Side-chain replacements in a minibinder for a Thiomicrospira aerophila acetyltransferase

The starting design was a 65-residue, three-helix minibinder that lay against a GCN5 family acetyltransferase from Thiomicrospira aerophila, mainly through its first two helices. All structures and outcomes here were computed by a predictive model, and none was measured.

Target sequence: MTHNGSFNQEKSNYSLHHETIRFSPKLAQLCKQAKQRKPQQGDQVFWLEHDSQALGLLRLRPLDGPDQGWLLRGLWVHPAWREQGLGSYLVASAIKDIQNINPLPIYAMATNQLDGFYQRLGFERLMDHNSPTSLQIQSKWQIWIYPS

Starting design: MTKLEIAKAIARDVLEDLEDGLTLVSIEINSILIEAGQPNAEGKPLTEEQRKAVKEEVKSILSEE

Modelled complex:
Amino acid sequence: MTHNGSFNQEKSNYSLHHETIRFSPKLAQLCKQAKQRKPQQGDQVFWLEHDSQALGLLRLRPLDGPDQGWLLRGLWVHPAWREQGLGSYLVASAIKDIQNINPLPIYAMATNQLDGFYQRLGFERLMDHNSPTSLQIQSKWQIWIYPS
Amino acid sequence: MTKLEIAKAIARDVLEDLEDGLTLVSIEINSILIEAGQPNAEGKPLTEEQRKAVKEEVKSILSEE
Repeated sequence: MTHNGSFNQEKSNYSLHHETIRFSPKLAQLCKQAKQRKPQQGDQVFWLEHDSQALGLLRLRPLDGPDQGWLLRGLWVHPAWREQGLGSYLVASAIKDIQNINPLPIYAMATNQLDGFYQRLGFERLMDHNSPTSLQIQSKWQIWIYPS
Repeated sequence: MTKLEIAKAIARDVLEDLEDGLTLVSIEINSILIEAGQPNAEGKPLTEEQRKAVKEEVKSILSEE
């Protein structure tokens, strides 16, 4: 459970689903609800269920190349459940599960308004080794990495 | 991978979502909308203006060296 979440996972009737090669009809329906495209080959999709209701999802999209890591994409929480820490819980749960299976870096992109969100989840700011990033990337965006 | 490489990977994926009719905001798209001055009300589909703003931002990222 994340430090800043209000959601108490130990006292909730919830199920975390992790789908990879075969994507269930319920996930397909959830993707339609979230207005997201269907999962693609290589995606690791995590979604939450409570009392037969889908609460949210995210996907880890594989980066090109061997062992490059994952892009964290598509984090969405059902509007009726927002502001309860479910987004943080879903990300933390996905990280725990994927690190146990295939411990590669996980990357996300966000504005500075989300610094606290990713930082509290254990992400770090990505720093380039040898070259400056473009001015747009340095001034507008943060790339976050959860190290393996 | 560098920041720019990761940003371009995300930008390509977002552009593909937009071409497939994506209209809901995820956390990373909301970040783009905030930077474009077009924040989305929670739970609402993107307007055409917001979709255009996201498209312009991701194309800008893809054009960087």

In helix 1, binder Ile6 and Ile10 covered a hydrophobic surface formed by target Leu63, Leu71, Tyr107, Met109 and Ile143. Binder Asp13, Glu16 and Asp17, with Glu28 of helix 2, faced a basic patch of target Arg37, Arg61 and Arg73. Helices 2 and 3 met target Trp141. Each variant was made from the running best, initially this design, and all replacements were in the binder.

The pair p.Ile29Gln and p.Glu42Asp was predicted to diminish binding. Gln29 in helix 2 gained a hydrogen bond to target Arg73, but the shorter acid at loop position 42 lost the salt bridge to target Arg82. The binder also shifted, breaking the backbone hydrogen bond between its Ile27 and target Leu75.

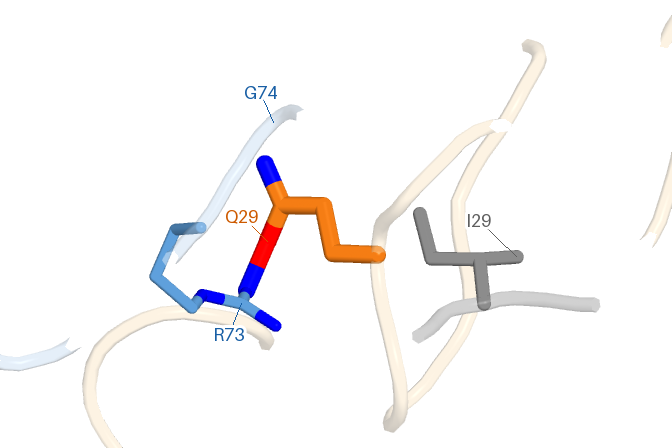
The p.Ile29Gln site near target Arg73 and Gly74, with the old side chain gray, the new one orange and target residues blue. Throughout, dashed lines are the polar contacts of just the one model drawn; the text goes by what most predictions agree on, which may be fewer bonds.

Combining p.Leu24Thr with p.Ile29Met diminished predicted binding. Loop residue Thr24 rested against target Lys35, which leucine had only grazed, and Met29, like isoleucine, found no lasting partner. These contacts did not explain the decline.

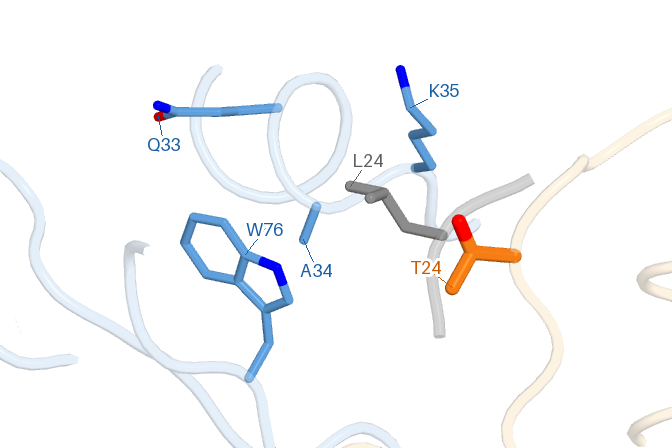
The p.Leu24Thr site beside target Ala34 and Lys35.

A variant with p.Asp13Glu, p.Glu16Ser and p.Glu28Pro was predicted to diminish binding. In a shifted pose, binder positions 13 and 16 lost their salt bridges to target Arg37, and position 28 its bridge to target Arg73. Poorer charge pairing was a likely cause, and proline may also have disturbed helix 2.

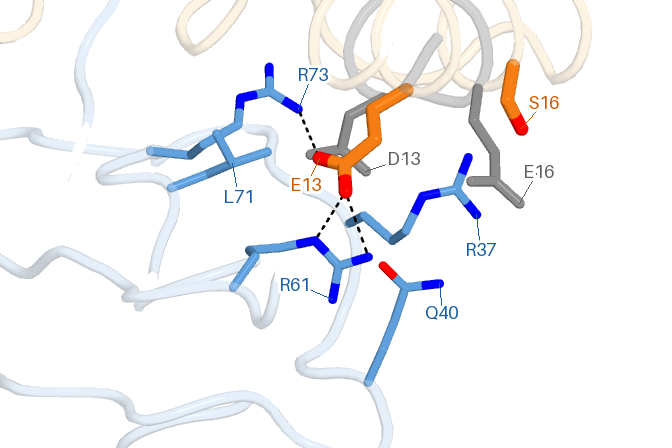
Replacements p.Asp13Glu and p.Glu16Ser with target Arg37, Arg61 and Arg73.

With p.Ser31Asp and p.Glu57Tyr, modelled binding diminished. Asp31 in helix 2 added hydrogen bonds to target Thr111, whereas Tyr57 in helix 3 gave up the salt bridge to target Lys140 and the hydrogen bond to target Trp141. Binder Ile27 also lost its backbone bond to target Leu75, so the cost may have been shared between the helices.

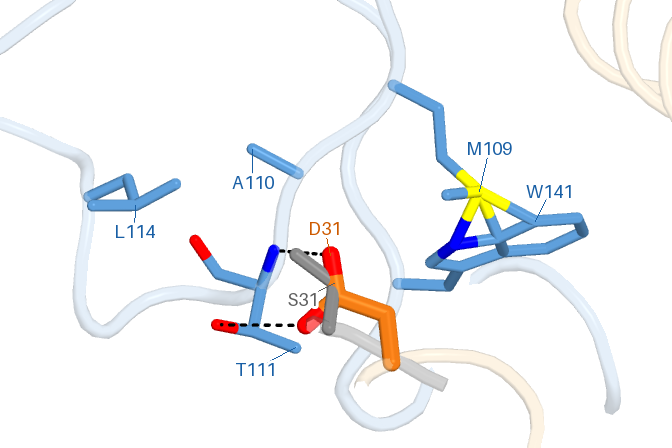
The p.Ser31Asp site against target Met109, Ala110 and Thr111.

Together, p.Ile6Leu, p.Ser26Lys and p.Glu35Asp were predicted to diminish binding sharply. The original residues had touched the target's hydrophobic surface, Gly74 and Trp141 region, respectively. The variant could not be placed reliably, leaving its contacts unknown.

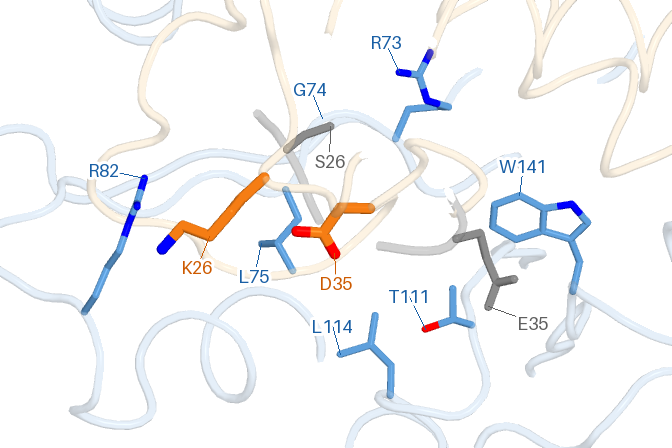
Replacements p.Glu35Asp and p.Ser26Lys, overlaid on the earlier design's pose, near target Gly74, Thr111 and Trp141.

The replacements p.Met1Val and p.Ile6Trp greatly diminished predicted binding. Both original side chains had leaned on target Leu63. No dependable pose emerged, so crowding by the bulky tryptophan remained only a conjecture.

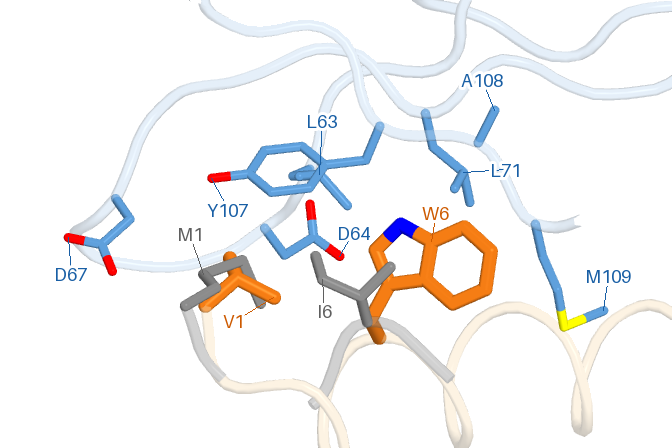
Replacements p.Ile6Trp and p.Met1Val near target Leu63, Leu71 and Tyr107.

Introducing p.Asp13Thr, p.Ile34Gly and p.Glu42Asn was predicted to diminish binding severely. The pose moved, and neutral Thr13 still touched target Arg61 and Arg73 but formed no salt bridges. Binder Gly34 lost target Gln113, and binder Asn42 only brushed target Arg82. Both lost charge and a helix-weakening glycine could have contributed.

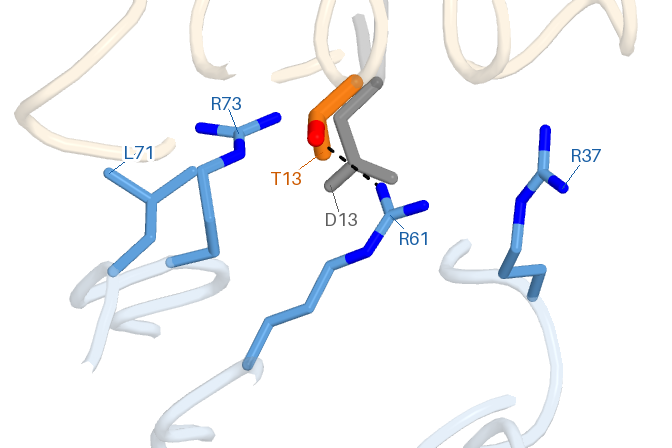
The p.Asp13Thr site among target Arg37, Arg61 and Arg73.

For p.Thr2Asn, p.Ile6Met and p.Glu57Pro, computed binding was greatly diminished. Binder Asn2 stayed peripheral and Met6 kept isoleucine's partners, but Pro57 lost hold of target Lys140 and Trp141. Proline lacks the backbone amide hydrogen that a helix uses, and may have distorted helix 3.

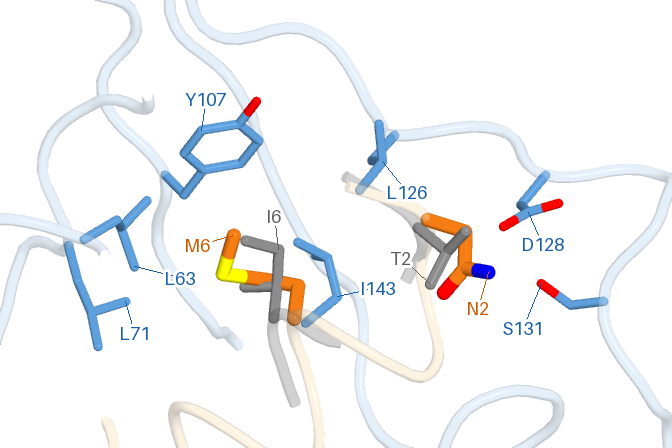
Replacements p.Ile6Met and p.Thr2Asn with target Leu63, Tyr107, Asp128 and Ile143.

The set p.Thr2Lys, p.Ile32Ser and p.Glu35Tyr was predicted to diminish binding. Binder Lys2 made no stable contact. As the pose shifted, binder positions 32 and 35 both left target Trp141, suggesting that a small polar residue and a rigid ring fitted this face poorly.

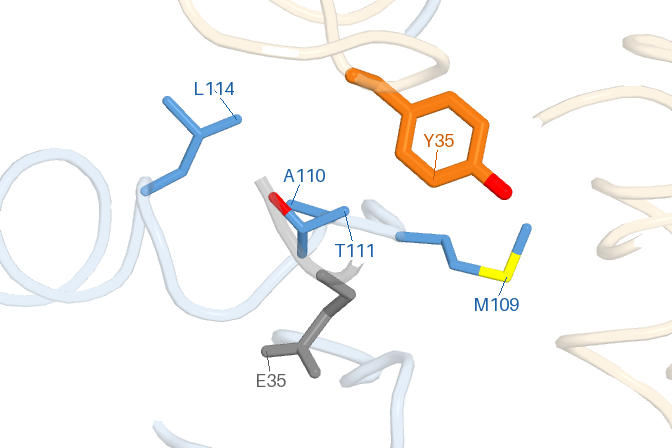
The p.Glu35Tyr site near target Thr111 and Leu114, with the old binder overlaid on the new pose.

The set p.Leu24Tyr, p.Glu35Met and p.Glu42Tyr was predicted to boost binding and became the running best. In a shifted pose, binder Tyr24 lay against target Lys35 and hydrogen-bonded to its backbone. Binder Met35 kept target Lys140 and Trp141 and reached target Met109, plausibly because a flexible nonpolar chain suited that surface. Binder Tyr42 gave up the bridge to target Arg82, which thus appeared dispensable.

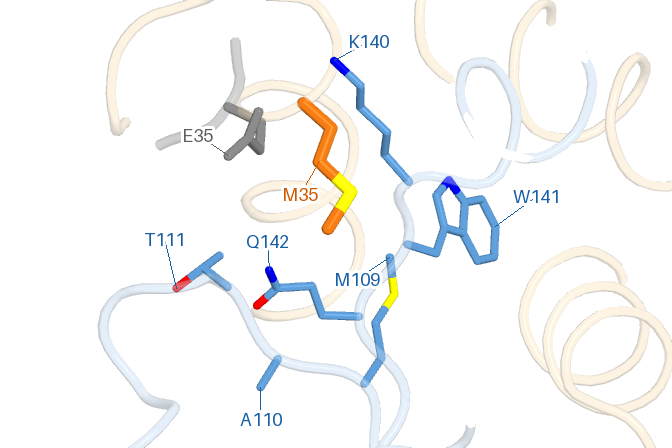
The p.Glu35Met site against target Met109, Lys140 and Trp141.

Adding p.Leu22Lys and p.Glu57Lys boosted predicted binding, and both were carried forward. Loop residue Lys22 only skimmed target Lys35 and Gln36, and binder position 57 let go of target Trp141, so local contacts offered little explanation. Elsewhere, the backbones of binder Met1 and Lys3 gained hydrogen bonds to target Tyr107 and Asp128, respectively.

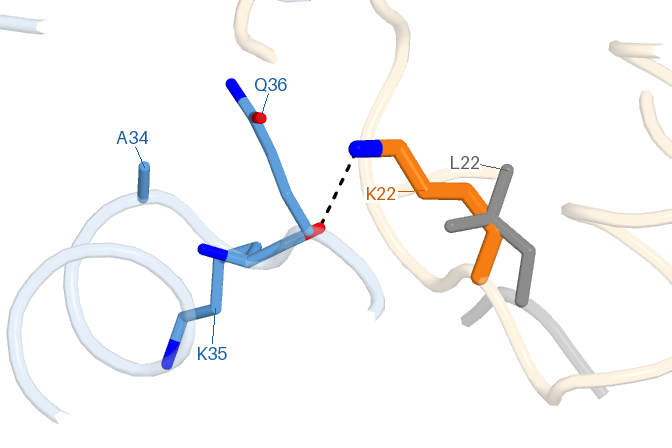
The p.Leu22Lys site beside target Lys35 and Gln36.

On that background, p.Thr2Phe, p.Asp13Asn and p.Lys22Met were predicted to diminish binding. Binder positions 2 and 22 remained marginal, while Asn13 touched target Leu71 and Arg73 without aspartate's salt bridges. Because asparagine nearly matches aspartate in size, the missing charge was the likeliest explanation.

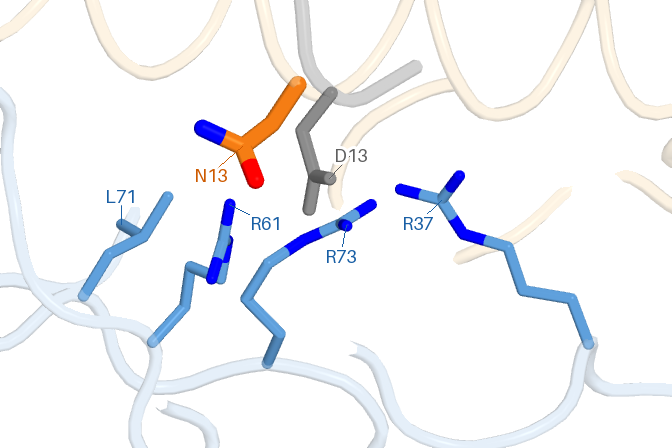
The p.Asp13Asn site with target Arg37, Arg61, Leu71 and Arg73.

A variant carrying p.Asp17Glu, p.Glu28Trp and p.Asn40Val showed steeply diminished predicted binding. Binder Glu17 bridged to target Arg73 but no longer to Arg37. Binder Trp28 traded the salt bridge with target Arg73 for contact with target Met109, and loop residue Val40 lost the hydrogen bond to target Gln113. The new packing apparently did not repay these polar losses.

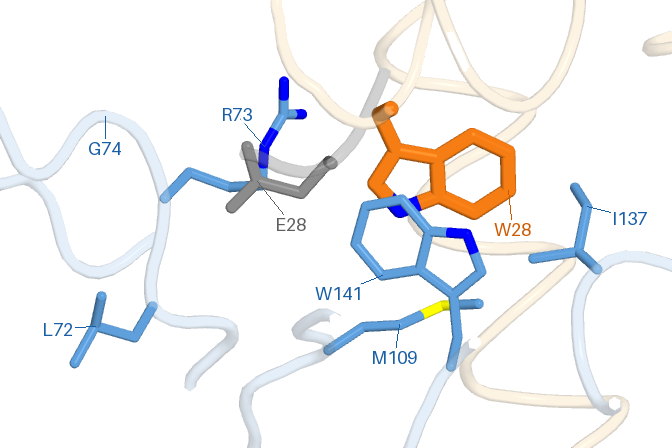
The p.Glu28Trp site near target Arg73 and Met109.

Pairing p.Glu28Leu with p.Asn40Asp was predicted to diminish binding strongly. Binder Leu28 still lay against target Arg73 but could not pair with its charge, and binder Asp40 lost target Gln113. The same polar links had vanished in the preceding variant, so their separate importance stayed unresolved.

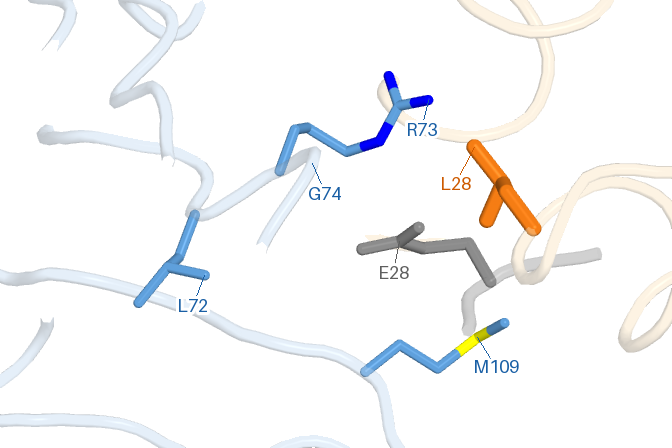
The p.Glu28Leu site beside target Arg73 and Gly74.

With p.Glu16Asp and p.Ile27Leu, computed binding diminished. Binder Asp16, a methylene shorter, lost the salt bridges to target Arg37 and Arg61, while binder Leu27 kept target Leu75 and Leu114 but lost Ala110. Reach or branching seemed to matter even with the chemistry conserved.

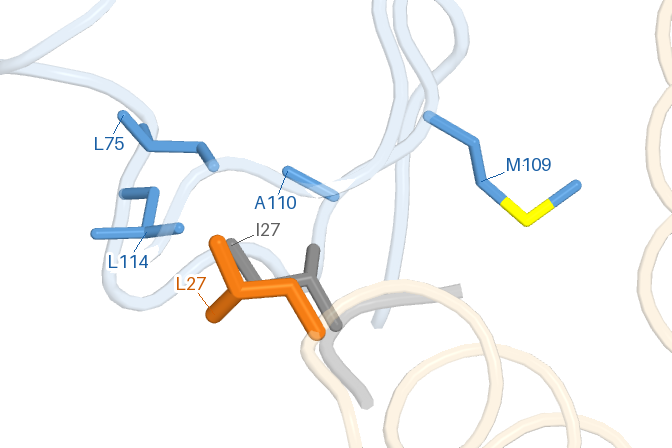
The p.Ile27Leu site among target Leu75, Ala110 and Leu114.

Together, p.Leu4Lys, p.Ala7Leu and p.Ile32Leu were predicted to boost binding, giving a new running best. In helix 1, Lys4 released target Pro132 and Leu135, while position 7 moved from target Leu135 onto target Met109, Trp141 and Ile143. Binder Leu32 only grazed target Met109. Fuller coverage of the hydrophobic strands by Leu7 was a plausible cause, though it was not tested alone.

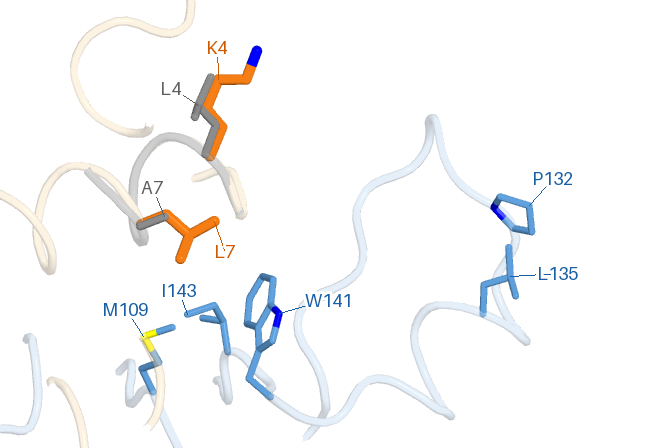
Replacements p.Ala7Leu and p.Leu4Lys with target Met109, Leu135, Trp141 and Ile143.

The combination of p.Lys3Ala, p.Ile6Leu and p.Asp20Asn diminished modelled binding. Binder Ala3 kept target Leu126 but lost target Trp141, Ile143 and the hydrogen bond to Gln136. Binder Leu6 retained isoleucine's partners and position 20 had been marginal, which pointed tentatively to the loss of lysine's long side chain.

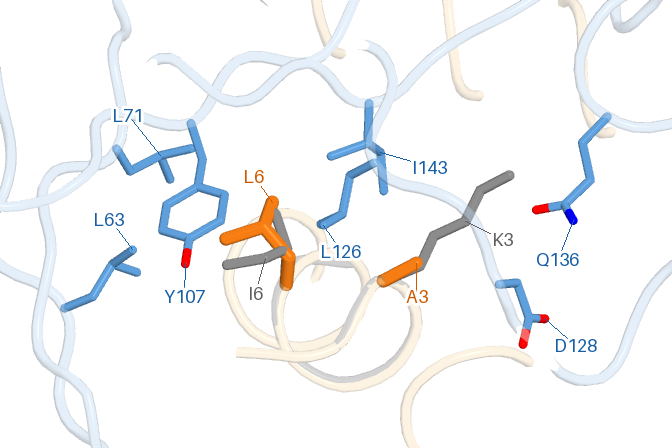
Replacements p.Ile6Leu and p.Lys3Ala near target Tyr107, Leu126, Gln136 and Ile143.

Introducing p.Ala9Asn, p.Asp17Glu and p.Ile34Phe was predicted to diminish binding. The binder shifted, and its Asn9 gained a hydrogen bond to the backbone of target Asp64. That was perhaps outweighed as binder Glu17 again lost the salt bridge to target Arg37 and binder Phe34 lost target Thr111.

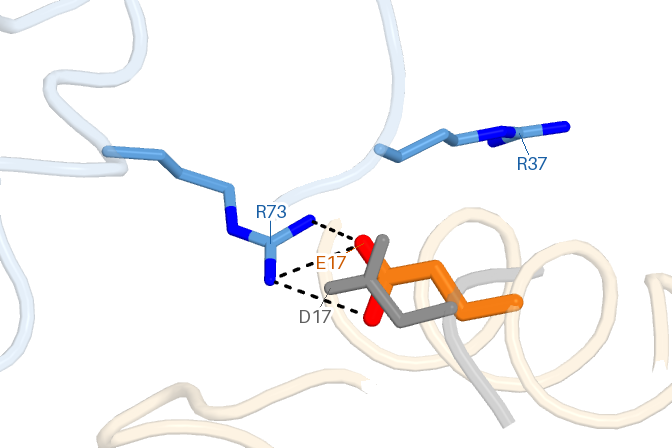
The p.Asp17Glu site with target Arg37 and Arg73.

The replacements p.Asp20Lys, p.Lys22Ala and p.Ala41Glu left predicted binding essentially unchanged and were not kept. Binder Lys20 brought a like charge near target Arg37, binder Ala22 lost a hydrogen bond to the backbone of target Lys35, and binder position 41 stayed out of contact. These edge positions appeared tolerant.

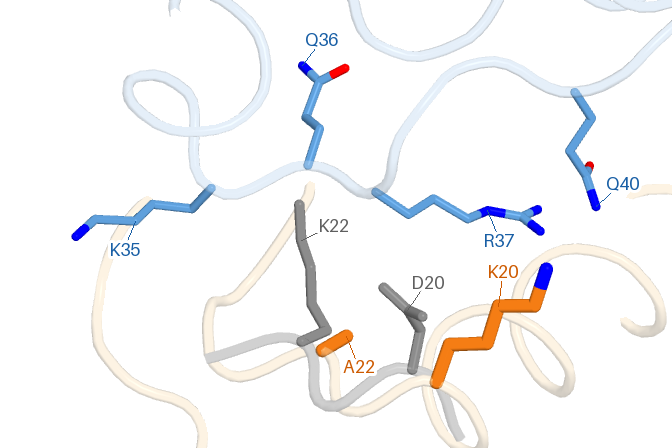
Replacements p.Asp20Lys and p.Lys22Ala beside target Lys35, Gln36 and Arg37.

The best design overall carried p.Leu4Lys, p.Ala7Leu, p.Leu22Lys, p.Leu24Tyr, p.Ile32Leu, p.Glu35Met, p.Glu42Tyr and p.Glu57Lys. Together they were predicted to boost binding greatly over the start, with a confidently modelled interface.

Final design: MTKKEILKAIARDVLEDLEDGKTYVSIEINSLLIMAGQPNAYGKPLTEEQRKAVKEKVKSILSEE

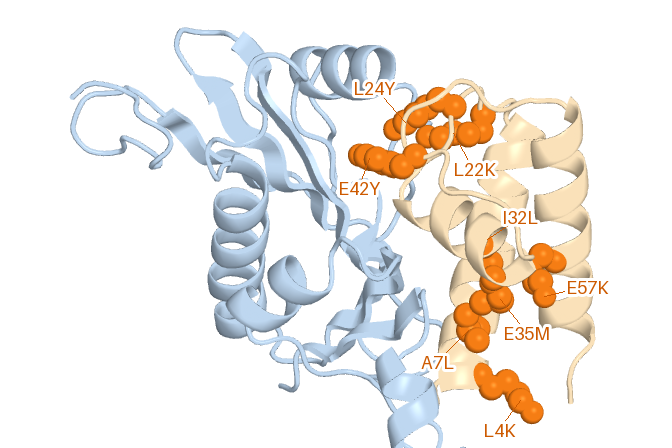
The whole final complex, with the target pale blue, the binder pale orange and side chains differing from the start as orange spheres.

Although no replacement was tested alone, the predictions favored a binder that matched both the basic and the hydrophobic parts of this target. Facing target Arg37, Arg61 and Arg73, they favored acids of particular lengths: aspartate at binder positions 13 and 17, and glutamate at 16 and 28. Over the target strands bearing Met109, Trp141 and Ile143, they favored binder Ile6, Leu7, Ile10 and Met35, flanked by the long chain of Lys3. Binder Ile27 and Ile34 extended the nonpolar packing, Tyr24 met target Lys35, and Asn40 seemed worth retaining, whereas the acids at binder positions 42 and 57 were expendable. The predictions disfavored variants that neutralized or resized the central acids, replaced Ile6, put aromatic rings at binder positions 28, 34 or 35, or introduced proline or glycine into the helices.